# An antibody Fv against a Collinsella immunity protein 35 domain-containing protein

Target: MLTLEEAIKPILEEEAVDGYGPVCAYEGKYHWFVGFGFDGKMAPGDTPYAIDKETGKIDFFPIPFFLRGESPSAIELEMEKAHEVKIQ

Starting Fv: VH: EVQLVESGGGLVQPGGSLRLSCAASGFRLRKYWIHWVRQAPGKGLEWVASIFSSAGSTSYADSVKGRFTISADTSKNTAYLQMNSLRAEDTAVYYCARALYFRTVSGVQTLLYYWGQGTLVTVSS VL: DIQMTQSPSSLSASVGDRVTITCRASQSDAGIYVAWYQQKPGKAPKLLIYSDTTLQSGVPSRFSGSRSGTDFTLTISSLQPEDFATYYCQQSGKTAPFTFGQGTKVELK

The site is mostly loop. The target's M42–T47 stretch offers backbone hydrogen bonds, F60–L67 presents hydrophobic side chains, and a helix bearing E80 and a strand bearing C24 and Y26 complete the surface.

Binder residues are labelled VH or VL, and unlabelled residues are the target's. Numbering is sequential along each chain. All structures and binding outcomes are computed predictions, not measurements. Each mutant is compared with the parent sequence, the best design so far.

## 1. VL Q56->Y and VL P97->L

VL Q56, in CDR-L2, rests against L67, while VL P97, in CDR-L3, has no steady partner. The predicted consequence of these swaps is much worse binding. No reliable pose emerges to show which is responsible.

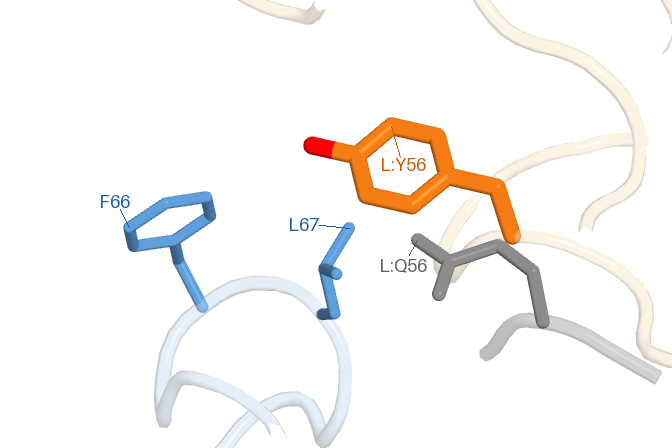
VL Q56->Y, with the old side chain gray, the new one orange, and target F66 and L67 blue. Each close-up shows one of several predicted models, with close polar atoms joined by dashes; the text counts only contacts that most of the models share.

## 2. VH L100->Y

VH L100, in CDR-H3, lies against P64, F66 and L67. Predicted binding deteriorates sharply versus the parent sequence. The pose is uncertain, but the loop as it stands may accommodate a bulky ring poorly.

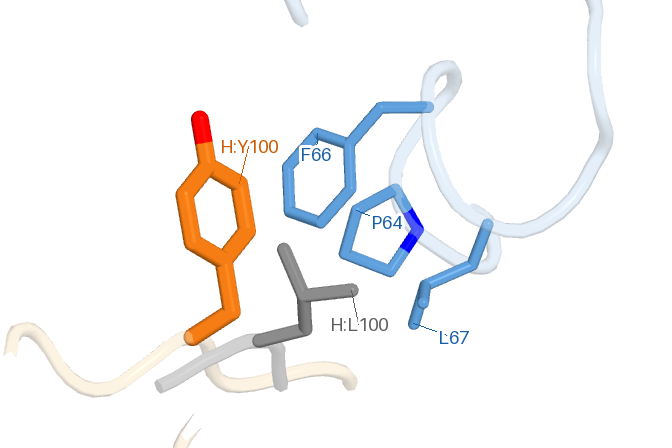
VH L100->Y beside P64, F66 and L67.

## 3. VH V105->S and VH V108->I

In CDR-H3, VH V105 contacts F60, and VH V108 grazes G45 and T47. The predicted advantage goes to the parent sequence. The mutant cannot be placed confidently; lost hydrophobic contact with F60 is one possible cause.

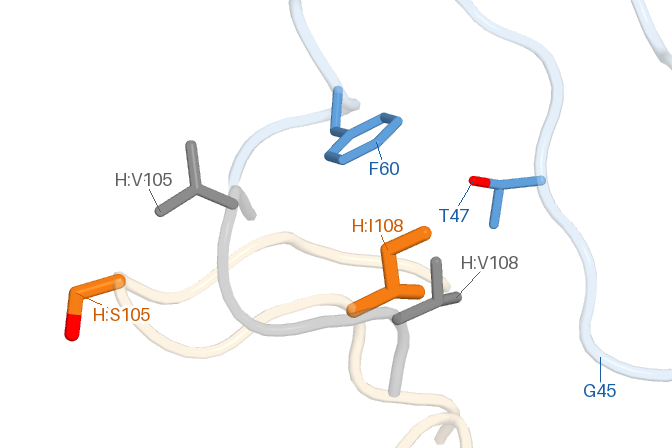
VH V105->S and VH V108->I with G45, T47 and F60.

## 4. VH A55->P

VH A55, in CDR-H2, nestles against V23, C24 and M42. The swap is expected to lower affinity greatly. No dependable pose results, perhaps because proline constrains the loop's backbone.

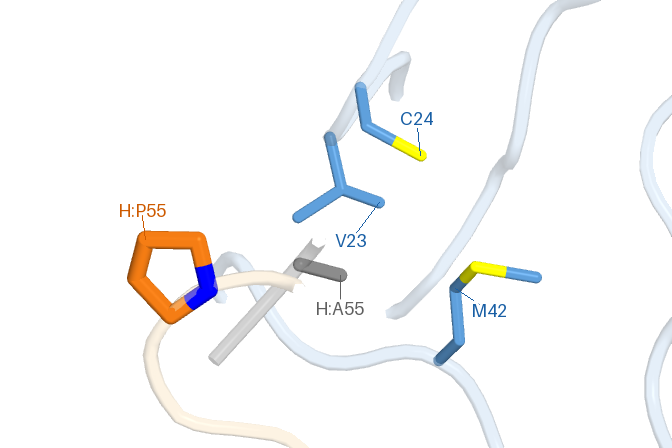
VH A55->P laid onto the parent's pose, near V23, C24 and M42.

## 5. VH V108->T

VH V108 only brushes G45 and T47. The mutant complex is modelled as tighter, and this becomes the parent sequence. Threonine settles against D46 and T47, while VH Y32 gains a hydrogen bond to E76. A hydroxyl on a valine-sized side chain probably suits this polar loop.

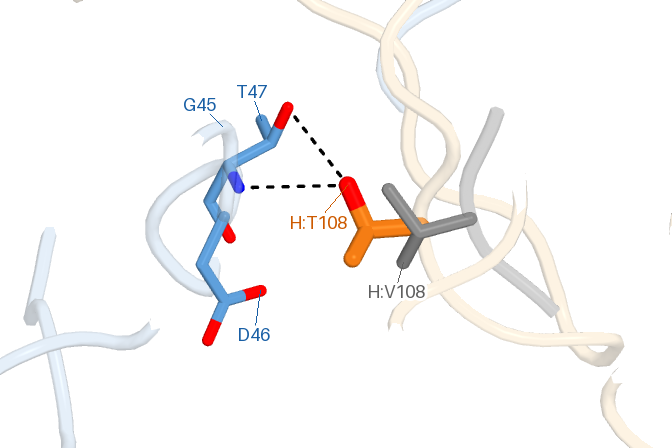
VH V108->T beside G45, D46 and T47.

## 6. VH F102->Y and VH Y113->Q

In CDR-H3, VH F102 touches I63 and makes a backbone hydrogen bond to T47; VH Y113 meets F66. One would expect this mutant to bind far more weakly. Its pose is unresolved, though losing the ring against F66 may contribute.

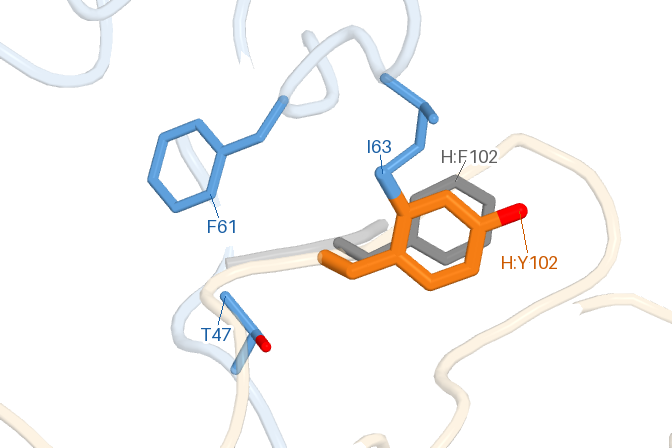
VH F102->Y with T47, F61 and I63.

## 7. VH L100->F

VH L100 now contacts I63 and F66. The computed consequence of the swap is worse binding. Phenylalanine keeps F66 but trades I63 for P64, and neighbouring VH Y101 leaves F61. The ring seems to disturb packing in this version of the loop.

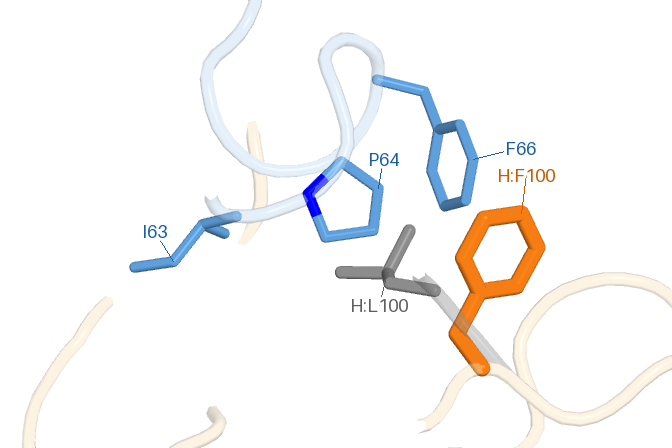
VH L100->F beside I63, P64 and F66.

## 8. VH A99->Q, VH L100->F, VH F102->Y and VL Q56->L

VH A99 has no steady partner. VH L100 contacts I63 and F66, which VL Q56 grazes, and VH F102 meets T47 and I63. Predicted binding improves, and all four swaps are carried forward.

VH Q99 hydrogen-bonds to the G45 backbone. VH F100 only skims P62 and E76, VH Y102 keeps the backbone bond to T47, and VL L56 makes no lasting contact. Glutamine's reach may offset the cost of phenylalanine, but no swap can be credited alone.

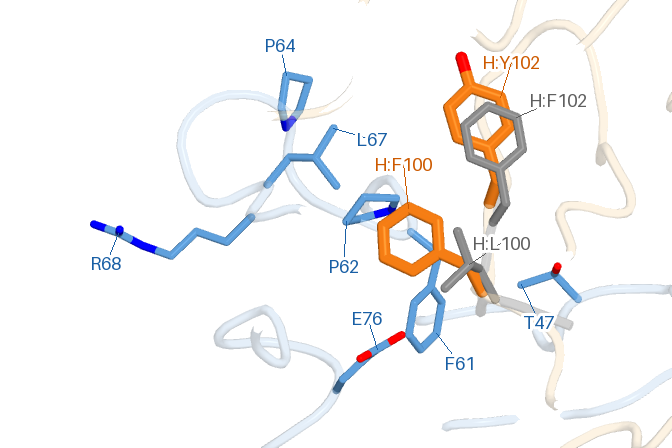
VH L100->F and VH F102->Y amid T47, F61, P62, P64 and E76.

## 9. VH R28->T and VH R103->S

VH R28, in CDR-H1, touches E80 and bonds to it through its own backbone. VH R103, in CDR-H3, forms a salt bridge with D46 and hydrogen bonds to T47, Y49 and F61. The predicted advantage goes to the mutant, which becomes the parent sequence.

Both new residues keep their backbone bonds and add side-chain hydrogen bonds, threonine to E80 and serine to the F61 backbone. Short hydroxyl side chains may fit with less ordering than arginine requires, although their contributions cannot be separated.

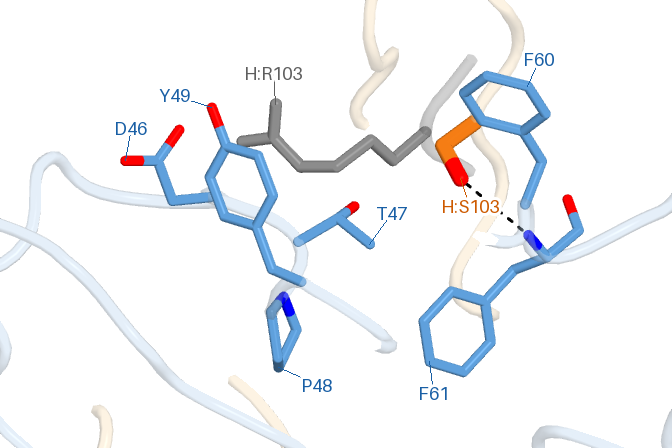
VH R103->S with D46, T47, Y49 and F61.

## 10. VH T104->G and VL L56->V

VH T104, in CDR-H3, grazes F60, and VL L56 now leans on F66. These swaps are expected to lower affinity. Glycine still grazes F60, but valine loses F66. Shorter reach, a looser CDR-H3 or both could be responsible.

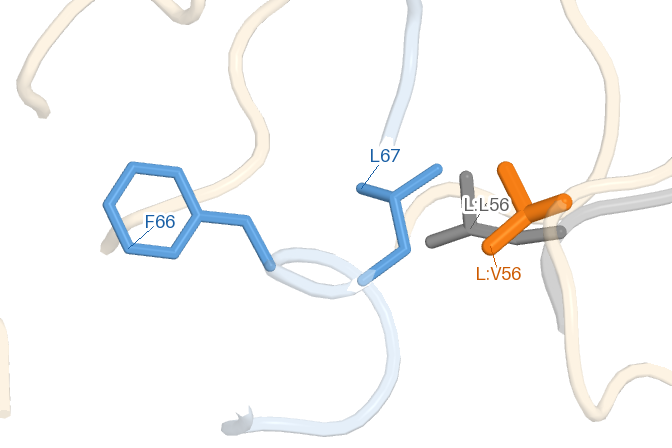
VL L56->V near F66 and L67.

## 11. VH F27->Y, VH Y101->T, VH S103->M and VL K94->Y

VH F27 brushes E80, VH Y101 lies among T47, P48, F61 and M79, and VH S103 bonds to F61. VL K94, in CDR-L3, forms a salt bridge with D46. The mutant complex is modelled as far weaker.

VH Y27 still brushes E80. VH T101 keeps T47 and bonds to the G45 backbone but gives up the ring's other partners. VH M103 exchanges the F61 bonds for packing against F60, and the salt bridge disappears. Any of these losses could matter.

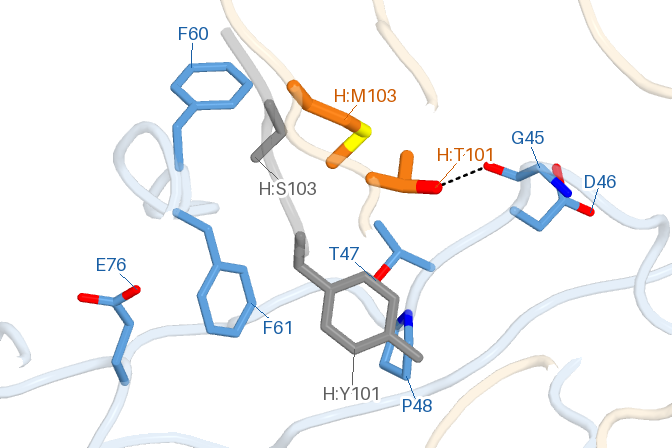
VH Y101->T and VH S103->M with G45, T47, F60, F61 and E76.

## 12. VH R30->S and VH F100->Y

VH R30, in CDR-H1, forms a salt bridge with E84, and VH F100 now covers I63, P64 and F66. One would expect this mutant to bind about as tightly as the parent sequence, which is retained. Serine merely grazes Y26, and tyrosine trades F66 for L67. The salt bridge appears dispensable, and the remodelled loop seems to tolerate tyrosine.

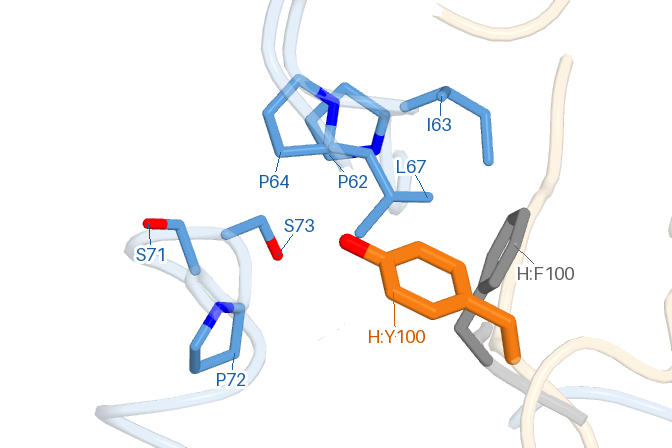
VH F100->Y beside I63, P64 and L67.

## 13. VH A55->Y and VL K94->Y

VH A55 sits against V23, C24 and M42, while VL K94 pairs with D46. The predicted consequence is much worse binding. VH Y55 loses M42 and hydrogen-bonds to E84; VL Y94 touches A43 and D46 but carries no charge. Crowding in CDR-H2 and the missing salt bridge are both plausible causes.

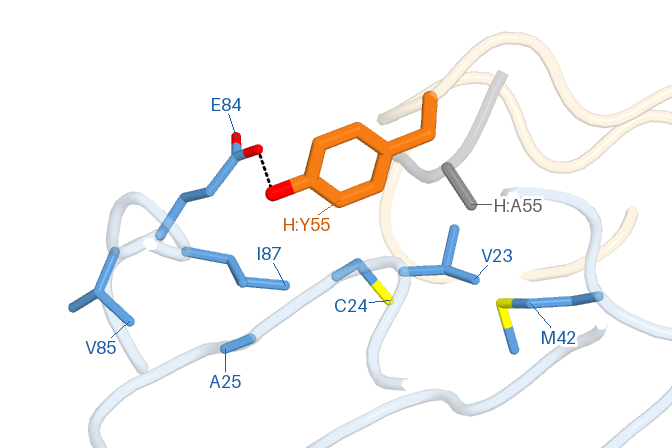
VH A55->Y with V23, C24, M42 and E84.

## 14. VH Q109->G and VL F98->Y

VH Q109, in CDR-H3, skims T47, and VL F98, in CDR-L3, rests on P44. Computed binding deteriorates sharply. Glycine loses contact, while tyrosine keeps P44 and adds hydrogen bonds to the P44 and G45 backbone. These local contacts do not explain so large a drop.

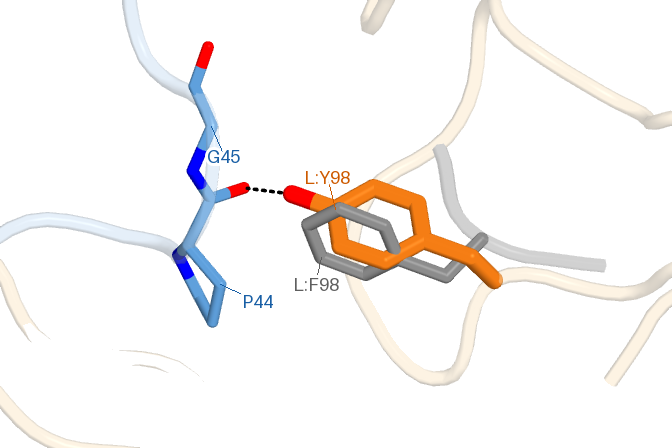
VL F98->Y beside P44 and G45.

## 15. VH T28->Y and VH S54->F

VH T28 hydrogen-bonds to E80, as VH S54, in CDR-H2, does to Y26. The predicted advantage lies with the parent sequence. Tyrosine scarcely reaches E80, while phenylalanine spreads over C24, A25, Y26 and E84. The broader packing apparently fails to repay the lost hydrogen bonds.

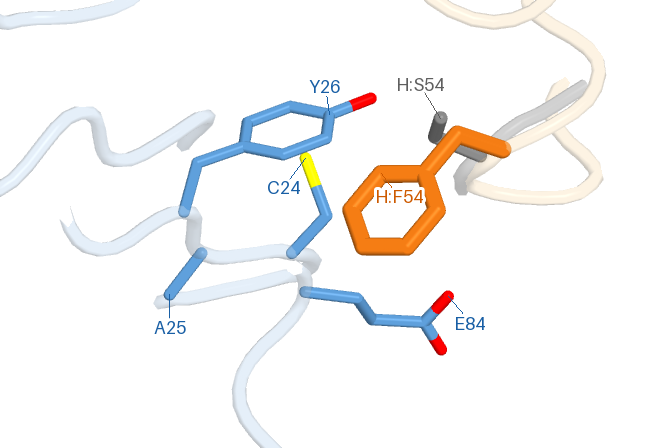
VH S54->F with C24, A25, Y26 and E84.

## 16. VH R30->H and VH Y113->I

VH R30 pairs with E84, and VH Y113 contacts F66 and E70. The swaps are expected to leave affinity roughly intact, and the parent sequence stays. Histidine gives up the salt bridge and grazes Y26. Isoleucine retains F66, which may be the contact that counts.

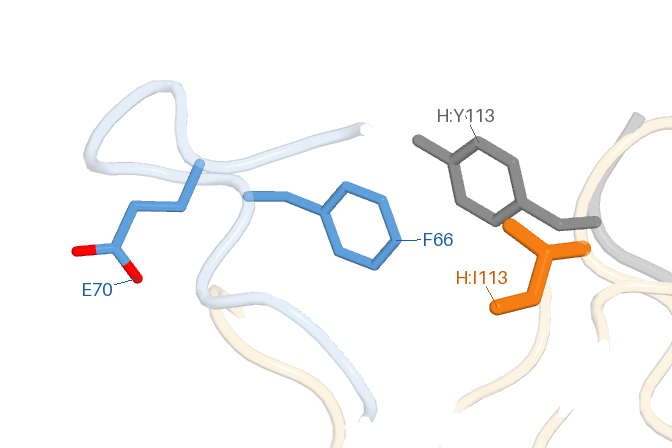
VH Y113->I near F66 and E70.

## 17. VH Y113->M

VH Y113 lies against F66 and E70. The mutant complex is modelled as less tight. Methionine finds no steady contact, and VH F100 also loses F66. A flexible chain probably supports this patch less well than a ring or a branched side chain.

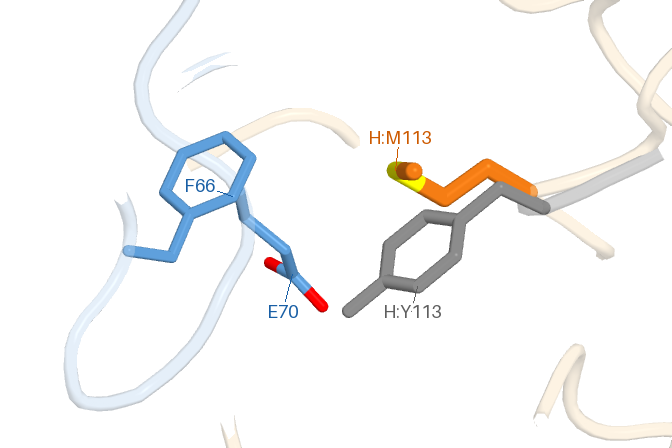
VH Y113->M near F66 and E70.

## What this target wants from a binder

The best design is mutant 9, predicted to bind far better than the start. It carries VH R28->T, VH A99->Q, VH L100->F, VH F102->Y, VH R103->S, VH V108->T and VL Q56->L.

Final Fv: VH: EVQLVESGGGLVQPGGSLRLSCAASGFTLRKYWIHWVRQAPGKGLEWVASIFSSAGSTSYADSVKGRFTISADTSKNTAYLQMNSLRAEDTAVYYCARQFYYSTVSGTQTLLYYWGQGTLVTVSS VL: DIQMTQSPSSLSASVGDRVTITCRASQSDAGIYVAWYQQKPGKAPKLLIYSDTTLLSGVPSRFSGSRSGTDFTLTISSLQPEDFATYYCQQSGKTAPFTFGQGTKVELK

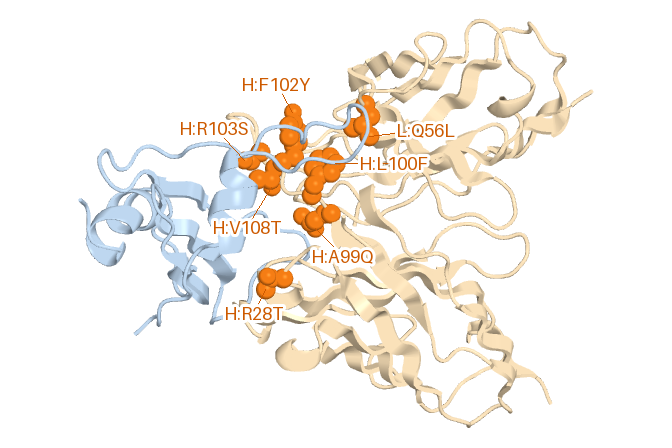
The final complex, with the target pale blue, the binder pale orange and the changed side chains as orange spheres.

Along M42–T47, the predictions favor polar partners: VH T108, the only gain traced to a single swap, with VH Q99 and VH T110 bonding to backbone and VL K94 facing D46. The rings of VH W33 and VL F98 cover P44.

Around F60–F66, they favor hydrophobic packing from VH F100, VH Y101, VH Y102, VH V105 and VL L56, with tyrosine or isoleucine at VH 113. Small hydroxyl residues appear to suit VH 28, VH 54 and VH 103, and VH K31 bonds to the backbone around E80. The VH R30 salt bridge seems optional.

The predictions disfavor proline at VH 55, methionine at VH 113 and a ring replacing VH L100 without accompanying swaps. Large rings at VH 54 or VH 55, tyrosine at VL 94 and new glycines in CDR-H3 are also suspect, though each appears only in combination.